Engineer: The target is a response regulator from Methanobrevibacter, possibly just one domain of it: MNERILIVEDEAITALDLKYSLEELGYEIVDTVDTGQAAIDTAAEKTPDVVLMDIKLKGDMEGIEAAEVISEWHIPIIYLTANTDAATFEKSNIKGSYGFVSKPYDINKLDKTLKITINRARLEEKKLNDASGFTK

The starting binder is a nanobody, numbered sequentially along its chain: QVQLQESGGGLVQAGGSLRLSCAASGSVLKIFFTDWDRQAPGKQRELVATISFSGSEHYADSVKGRFTISRDNAKNTVYLQMNSLKPEDTAVYYCNALILDESGYVEFYWGQGTQVTVSS

Predicted complex (target, then binder):
């Protein structure tokens, strides 16, 4: 099964490089978008397994704000950052599983981060279902 | 310069117990998640347990009730207590962690693994 990724990045060349590299690893890229609002809308429509998101986006909404909204739906977030954004990230109200990848990224580290972050979210969702007595 | 060191692997008879340790050393300010995963020969890597900074714990169904993840913040060490071990638990066990270092960087780190072998 190919995990489905939404890429949120406002630098077009970076977005294309991420898409190409991740597709070569076997991931499905459901879309690439460049604003926080587009990220919210697309995540709601396409229900990706994970959102790979730049913390700083141009436009009306920053990546942190979009990530907070999306995380309420139990979709894990992996942040892309230039390493100096850790303090901003710590102030965010992200629920559930998340990850963090420095720019410039190492594709092997990104792959490992994707896998573990998605798997944590899956274990978390299973616990919630078991605790409620709810089954599919 | 953060490093993860796994320890506690070895050979044990079925029904026995082992305690794995994952010690984070170096310039550690905060550990957001520590994860234990395993890989048996010819099998895909499997996440078996995770603990968050807030103490939230999650387990794979295959180990639930038998394995317990715990944390000692004073030592920056996470443990995996493995009880009632079965031959199916034989694997290399890896710890992984998302860590904020003293330079303000958040990075994902992983260890080299420790072998656990459960004989029948």
């Amino acid at each position: 099964m190919n995990e489905r990724i939404l890429i949120v990045e406002d630098e077009a060349i970076t977005a294309l490089d991420l898409k190409y590299s991740l597709e070569e690893l076997g991931y499905e890229i459901v879309d690439t978008v460049d604003t926080g609002q587009a990220a919210i809308d697309t995540a709601a429509e396409k229900t990706p397994d994970v959102v790979l998101m730049d913390i700083k986006l141009k436009g009306d909404m920053e990546g942190i704000e979009a990530a907070e909204v999306i995380s309420e739906w139990h979709i894990p977030i992996i942040y892309l950052t230039a390493n100096t954004d850790a303090a901003t990230f710590e102030k965010s109200n992200i629920k559930g599983s998340y990850g963090f990848v420095s720019k410039p990224y190492d594709i092997n580290k990104l792959d490992k981060t994707l896998k573990i972050t998605i798997n944590r979210a899956r274990l978390e969702e299973k616990k919630l279902n078991d605790a409620s007595g709810f089954t599919k | 310069q953060v490093q993860l060191q796994e320890s506690g692997g070895g050979l044990v008879q079925a029904g026995g117990s082992l305690r794995l340790s994952c010690a984070a050393s170096g310039s550690v300010l905060k550990i957001f998640f520590t994860d234990w995963d395993r890989q048996a020969p010819g099998k895909q890597r499997e996440l078996v347990a995770t603990i968050s900074f807030s103490g939230s714990e999650h387990y794979a169904d295959s180990v639930k009730g038998r394995f317990t993840i715990s944390r000692d913040n004073a030592k920056n060490t996470v443990y995996l207590q493995m009880n009632s071990l079965k031959p199916e638990d034989t694997a290399v066990y890896y710890c992984n962690a998302l860590i904020l270092d003293e330079s303000g960087y958040v990075e994902f780190y992983w260890g080299q693994g420790t072998q656990v072998t459960v004989s029948s």

Where does it sit?

Analyst: Across the target's strand from Tyr98 to Ser102, nearby loops, and a helical face running from Lys109 to Asp130. All structures and outcomes here are computed predictions, not assay results.

Engineer: Binder Phe33 rests on target Ser97, Tyr98 and Arg120, His58 on Leu123, Glu124 and Lys127, and Phe108 on Ile116. What would you expect from F33Y+H58K+F108N?

Analyst: Much weaker predicted binding, with no reliable pose. All three become more polar, which may suit their partly nonpolar surroundings poorly.

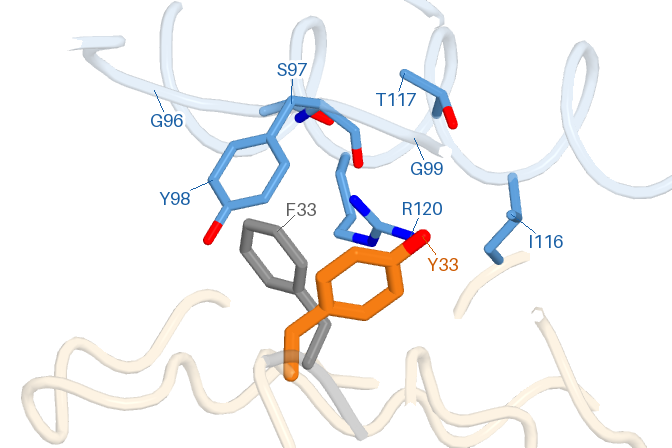
F33Y on the earlier pose near target Tyr98 and Arg120, with old side chains gray, new ones orange and target residues blue. These views use one predicted model apiece and draw its polar contacts as dashes; the text follows the consensus of the predictions, so the two can differ.

Engineer: Would D35V+T50V+L100F compromise the hold? Binder Asp35 touches target Ile116 and forms a salt bridge with Arg120, Thr50 also meets Arg120, and Leu100 grazes Ala86 and Glu90.

Analyst: Yes, severely, in the prediction. No convincing pose emerges. Valine cannot pair with arginine's charge, one plausible cause.

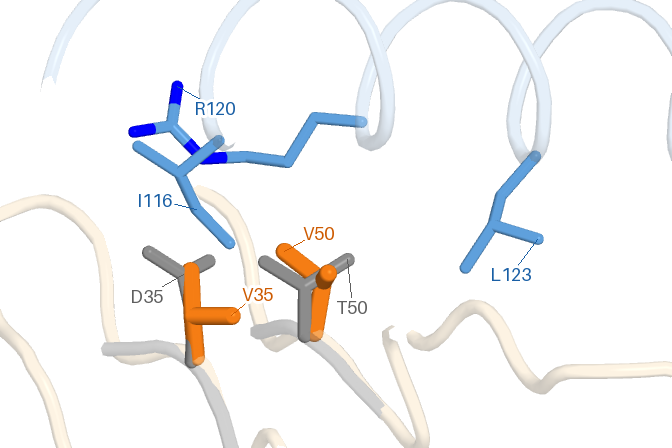
D35V+T50V on the earlier pose, near target Ile116 and Arg120.

Engineer: Binder Tyr59 brushes target Leu123, Glu107 hydrogen-bonds to Ser102 and pairs with Lys109, and Phe108 covers Ile116. Does Y59K+E107M+F108A outperform the incumbent?

Analyst: No, it is predicted to do far worse, in a different pose. Lys59 has no lasting contact, Met107 lies against target Lys109 and Lys112, and Ala108 hardly reaches Ile116. Losing both a salt bridge and a ring probably hurts.

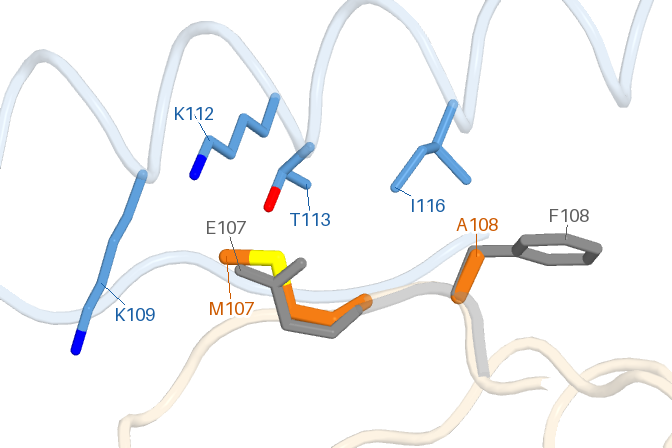
E107M+F108A near target Lys109 and Ile116, with the old binder laid onto the new pose.

Engineer: Is complex formation favoured by Y59L+L98V+Y105F? Binder Tyr59 skims target Leu123, Leu98 lies on Tyr98, Gly99 and Phe100, and Tyr105 on Asn83.

Analyst: It is strongly disfavoured in the model, and the placement is uncertain. Valine may be too short to cover the strand.

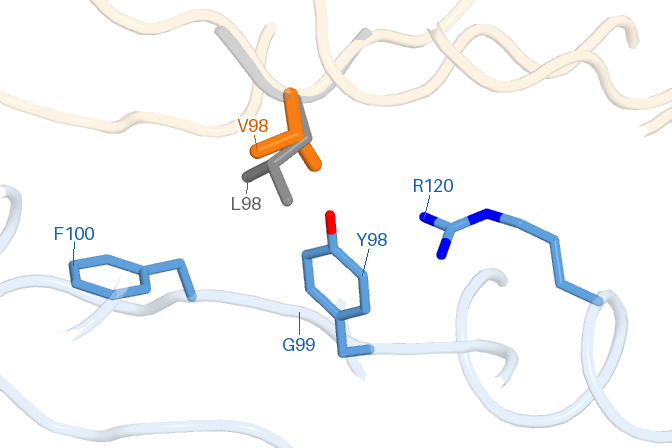
L98V on the earlier pose, near target Tyr98, Gly99 and Phe100.

Engineer: Should F33L+E57P+F108P leave binding intact? The binder's two rings contact target Ser97, Tyr98, Arg120 and Ile116, while Glu57 makes a backbone hydrogen bond to Lys127.

Analyst: Predicted binding changes greatly for the worse, with no dependable pose. Both rings go, and prolines may distort the backbone.

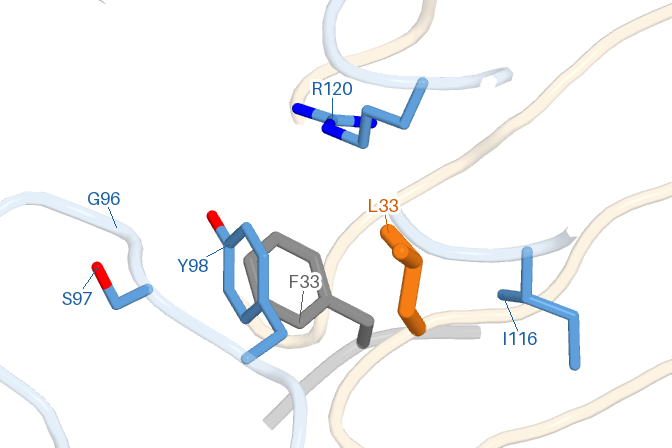
F33L near target Tyr98 and Arg120.

Engineer: What about E57I+Y105H+F108R, where the old residues meet target Lys127, Asn83 and Ile116, respectively?

Analyst: Expect far weaker binding. The model finds no firm placement. Arg108 would bring positive charge near target Lys112 and Arg120, perhaps causing repulsion.

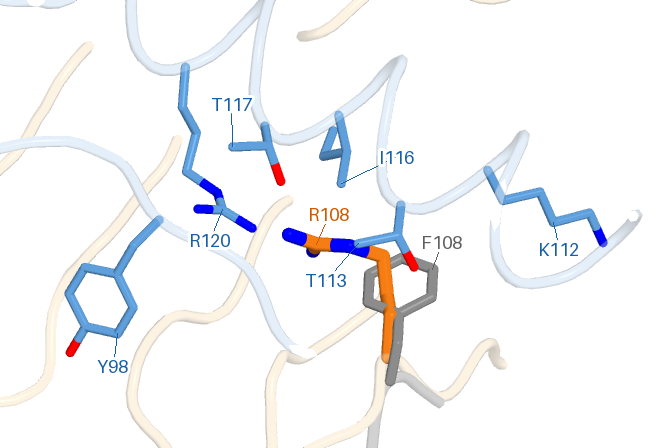
F108R on the earlier pose, near target Lys112, Ile116 and Arg120.

Engineer: Binder Thr50 touches target Arg120, Tyr105 touches Asn83, and Phe108 touches Ile116. Would T50F+Y105Q+F108I loosen the hold?

Analyst: Yes, the predicted loss is large and the pose unresolved. Isoleucine keeps position 108 nonpolar, so its shape may matter, or Phe50 may crowd target Arg120.

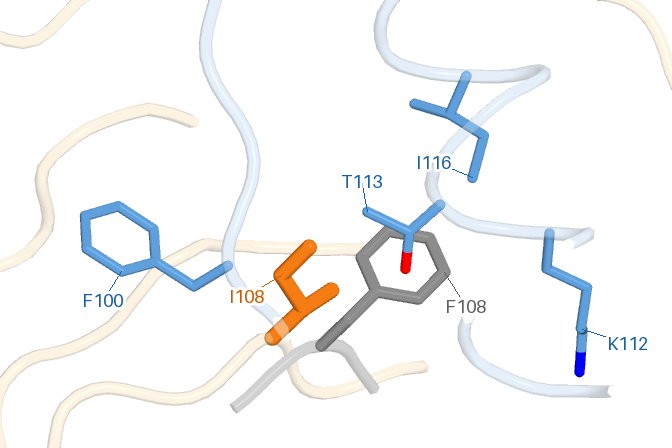
F108I near target Lys112 and Ile116.

Engineer: Does F32T+T50H+L98F beat the incumbent? Binder Phe32 sits against target Phe89 and Tyr98, Thr50 against Arg120, and Leu98 along the strand.

Analyst: No, it is predicted to fall far short, without a trustworthy pose. Threonine gives up aromatic packing, while the new rings may be too bulky.

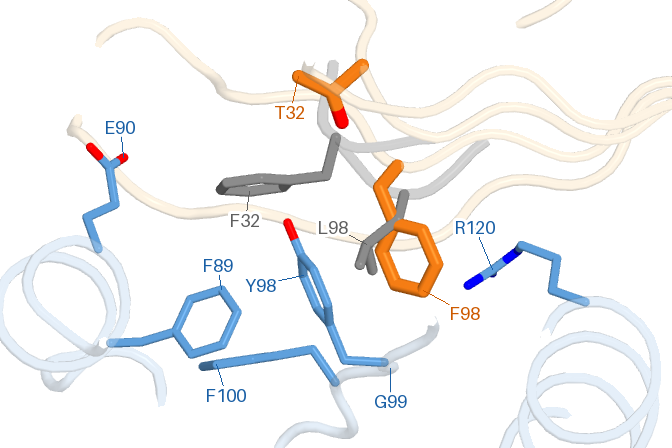
L98F+F32T on the earlier pose, near target Phe89, Tyr98 and Phe100.

Engineer: Binder Leu98 covers the target strand, Tyr105 meets Asn83, and Glu107 engages Ser102 and Lys109. Is the complex favoured by L98M+Y105F+E107G?

Analyst: It is heavily disfavoured in the prediction, and no clear pose forms. Glycine removes the acidic side chain and may make CDR3 floppier.

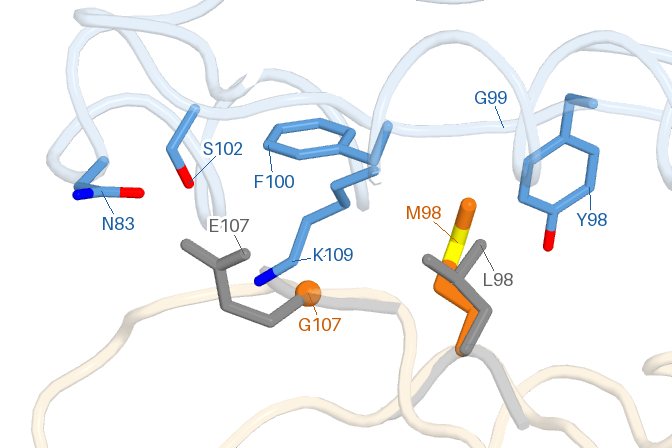
L98M+E107G on the earlier pose, near target Phe100, Ser102 and Lys109.

Engineer: Would Y59W+Y105Q+V106E change binding? Binder Tyr59 grazes target Leu123, Tyr105 contacts Asn83, and Val106 contacts Ala86 and Phe100.

Analyst: Yes, it is modelled as much worse, with the placement in doubt. Putting glutamate against a nonpolar patch is a likely cost.

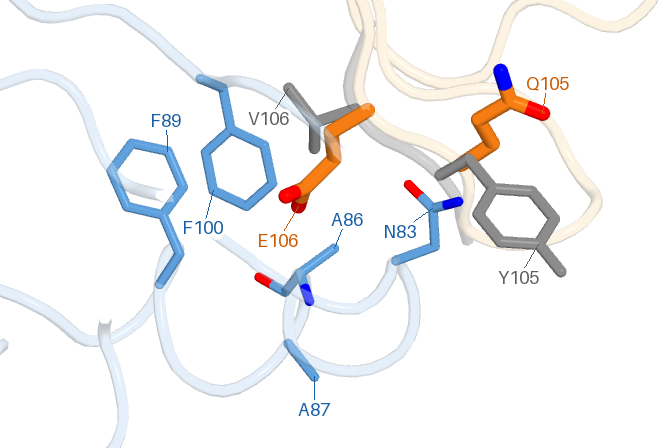
V106E+Y105Q on the earlier pose, near target Asn83, Ala86 and Phe100.

Engineer: Binder His58 lies on target Leu123, Glu124 and Lys127, Leu100 just reaches Ala86 and Glu90, and Tyr105 rests on Asn83. What would you expect from H58V+L100K+Y105F?

Analyst: Stronger predicted binding, making this the incumbent. Val58 keeps target Leu123 and Glu124, Phe105 keeps Asn83, and Lys100 packs against Glu90 and forms a salt bridge with it. Binder Glu107 also gains a hydrogen bond to Asn83. The new charge pair may explain the gain, though no edit is isolated. Y105F also appears in two losing designs, so a group's outcome need not describe each member.

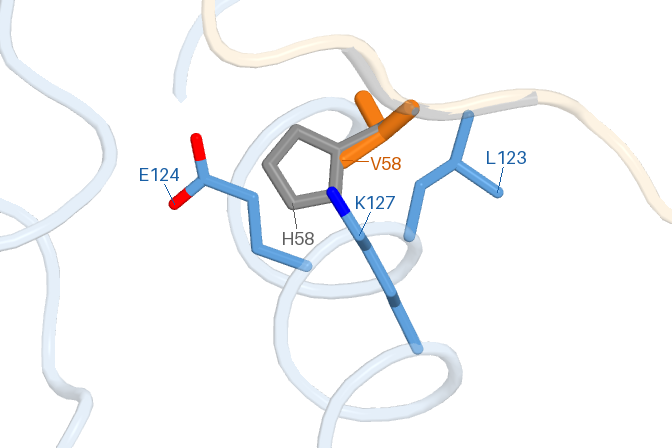
H58V near target Leu123, Glu124 and Lys127.

Engineer: Would G104A+F105I+V106Y compromise that hold? Binder Gly104 skims target Asn83 and Ala86, Phe105 touches Asn83, and Val106 meets Phe100 and makes a backbone hydrogen bond to Asn83.

Analyst: Yes, sharply, by prediction, leaving no credible pose. Tyrosine may overfill valine's space, or losing glycine may strain the loop.

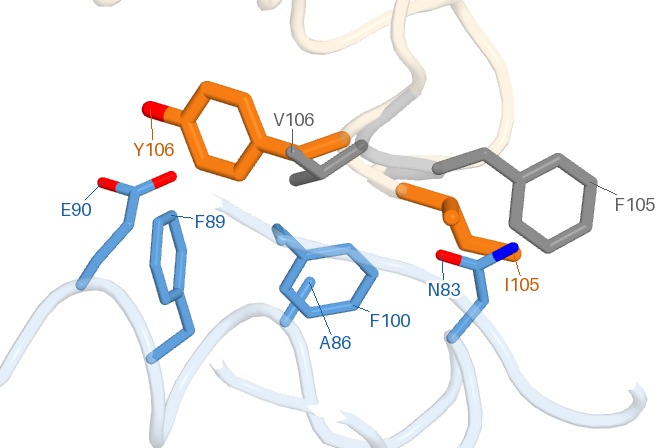
V106Y+F105I on the earlier pose, near target Asn83 and Phe100.

Engineer: Binder Phe32 contacts target Phe89, Glu90 and Tyr98, Leu98 covers Tyr98 through Phe100, and Glu107 bonds to Asn83, Ser102 and Lys109. Does F32Y+L98I+E107D outperform the incumbent?

Analyst: Yes, it is predicted to, and takes its place. Tyr32 retains its packing and adds a hydrogen bond to target Glu90. Ile98 keeps Gly99 and Phe100. Asp107 gives up Asn83 but holds the Lys109 salt bridge and hydrogen-bonds to both side chain and backbone of Ser102.

Elsewhere, binder Phe105 shifts from target Asn83 to Ser102, Phe108 gains Lys112, and Lys100 loses its packing on Glu90 while keeping the salt bridge. These conservative edits plausibly refine the polar contacts without sacrificing fit.

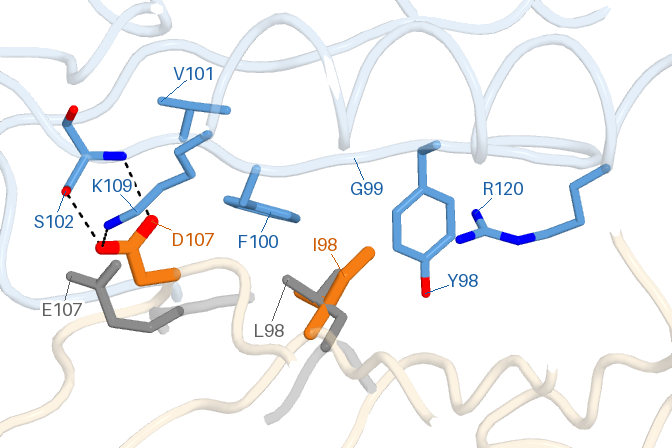
E107D+L98I near target Phe100, Ser102 and Lys109.

Engineer: Is the complex favoured by Y32K+S56I+D107E? Binder Tyr32 and Asp107 make the contacts just described, and Ser56 brushes target Lys127.

Analyst: It is strongly disfavoured in the model, with no settled pose. Glutamate at 107 serves in earlier incumbents, so I suspect the lost ring at 32 or the bulkier Ile56.

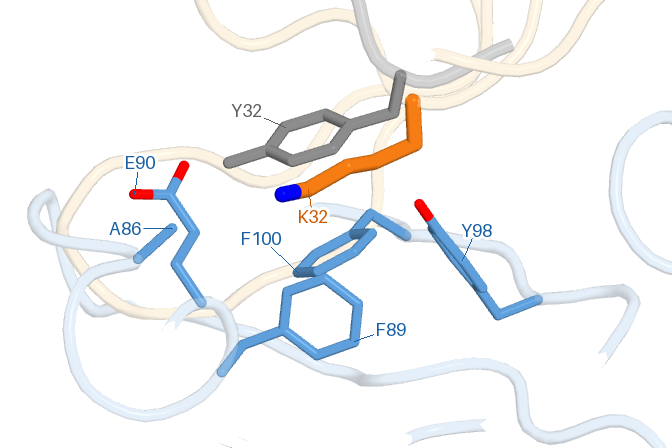
Y32K on the earlier pose, near target Phe89, Glu90 and Tyr98.

Engineer: Binder Tyr59, Asn96 and Ser103 only graze target Leu123, Ile116 and Thr84, respectively. Should Y59F+N96R+S103T leave binding intact?

Analyst: No, predicted binding worsens greatly and the pose is unreliable. Such light contacts don't explain it, though arginine may fit poorly near target Lys112.

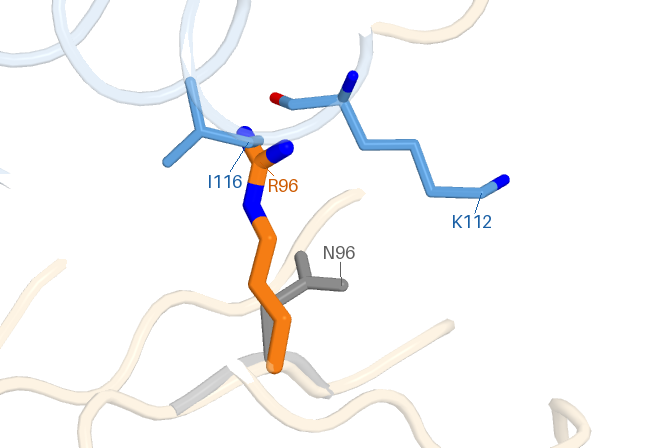
N96R on the earlier pose, near target Lys112 and Ile116.

Engineer: What would you expect from Y32D+F33S+I98V? Binder Tyr32 meets target Phe89, Glu90 and Tyr98, Phe33 meets Tyr98 and Arg120, and Ile98 meets Gly99 and Phe100.

Analyst: Expect much weaker binding. Asp32 makes only a hydrogen bond to target Tyr98, Ser33 scarcely reaches Arg120, and Val98 keeps just Phe100. Binder Asn96 gains target Ile116 and Phe105 regains Asn83, while Phe108 loses Lys109. The smaller side chains probably sacrifice too much packing.

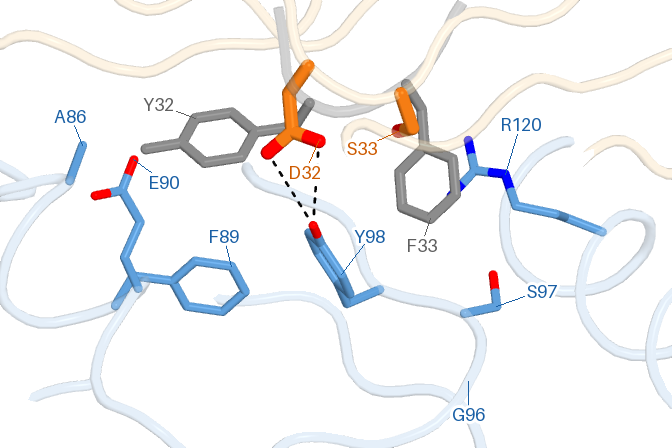
Y32D+F33S near target Phe89, Tyr98 and Arg120.

Engineer: Which design is best overall?

Analyst: The one carrying F32Y+H58V+L98I+L100K+Y105F+E107D, predicted to bind far better than the start, with a confidently modelled interface: QVQLQESGGGLVQAGGSLRLSCAASGSVLKIYFTDWDRQAPGKQRELVATISFSGSEVYADSVKGRFTISRDNAKNTVYLQMNSLKPEDTAVYYCNAIIKDESGFVDFYWGQGTQVTVSS

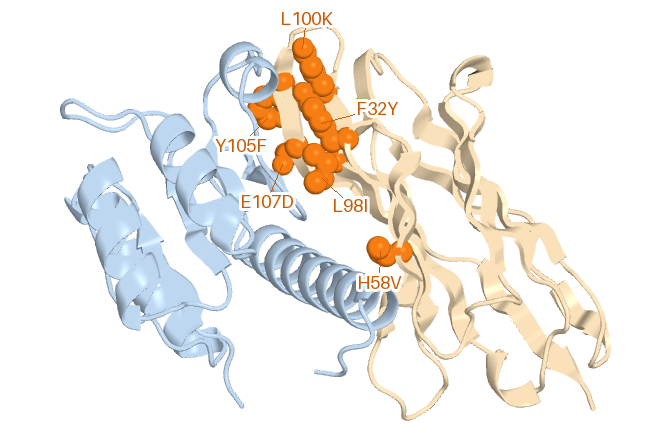
The final complex, with the target pale blue, the binder pale orange and changed side chains as orange spheres.

Engineer: So what does this target want?

Analyst: The predictions favour a nonpolar core bordered by matched charges. On the binder, that means aromatic rings at 32 and 33 around target Tyr98, isoleucine or leucine at 98 and valine at 106 against Phe100, and Phe108 and Leu47 over Ile116. Valine at 58 suits target Leu123.

For polar contacts, they favour binder Asp35 facing target Arg120, an acid at 107 facing Ser102 and Lys109, and Tyr32 and Lys100 facing Glu90. Binder Asp61 and Lys64 pair with target Lys126 and Asp130 at the rim.

They argue against removing the rings at 32, 33 or 108, losing the acids at 35 or 107, enlarging 50, or putting charge at 106 or 108. Since every design changes three positions together, each single-residue preference remains an inference.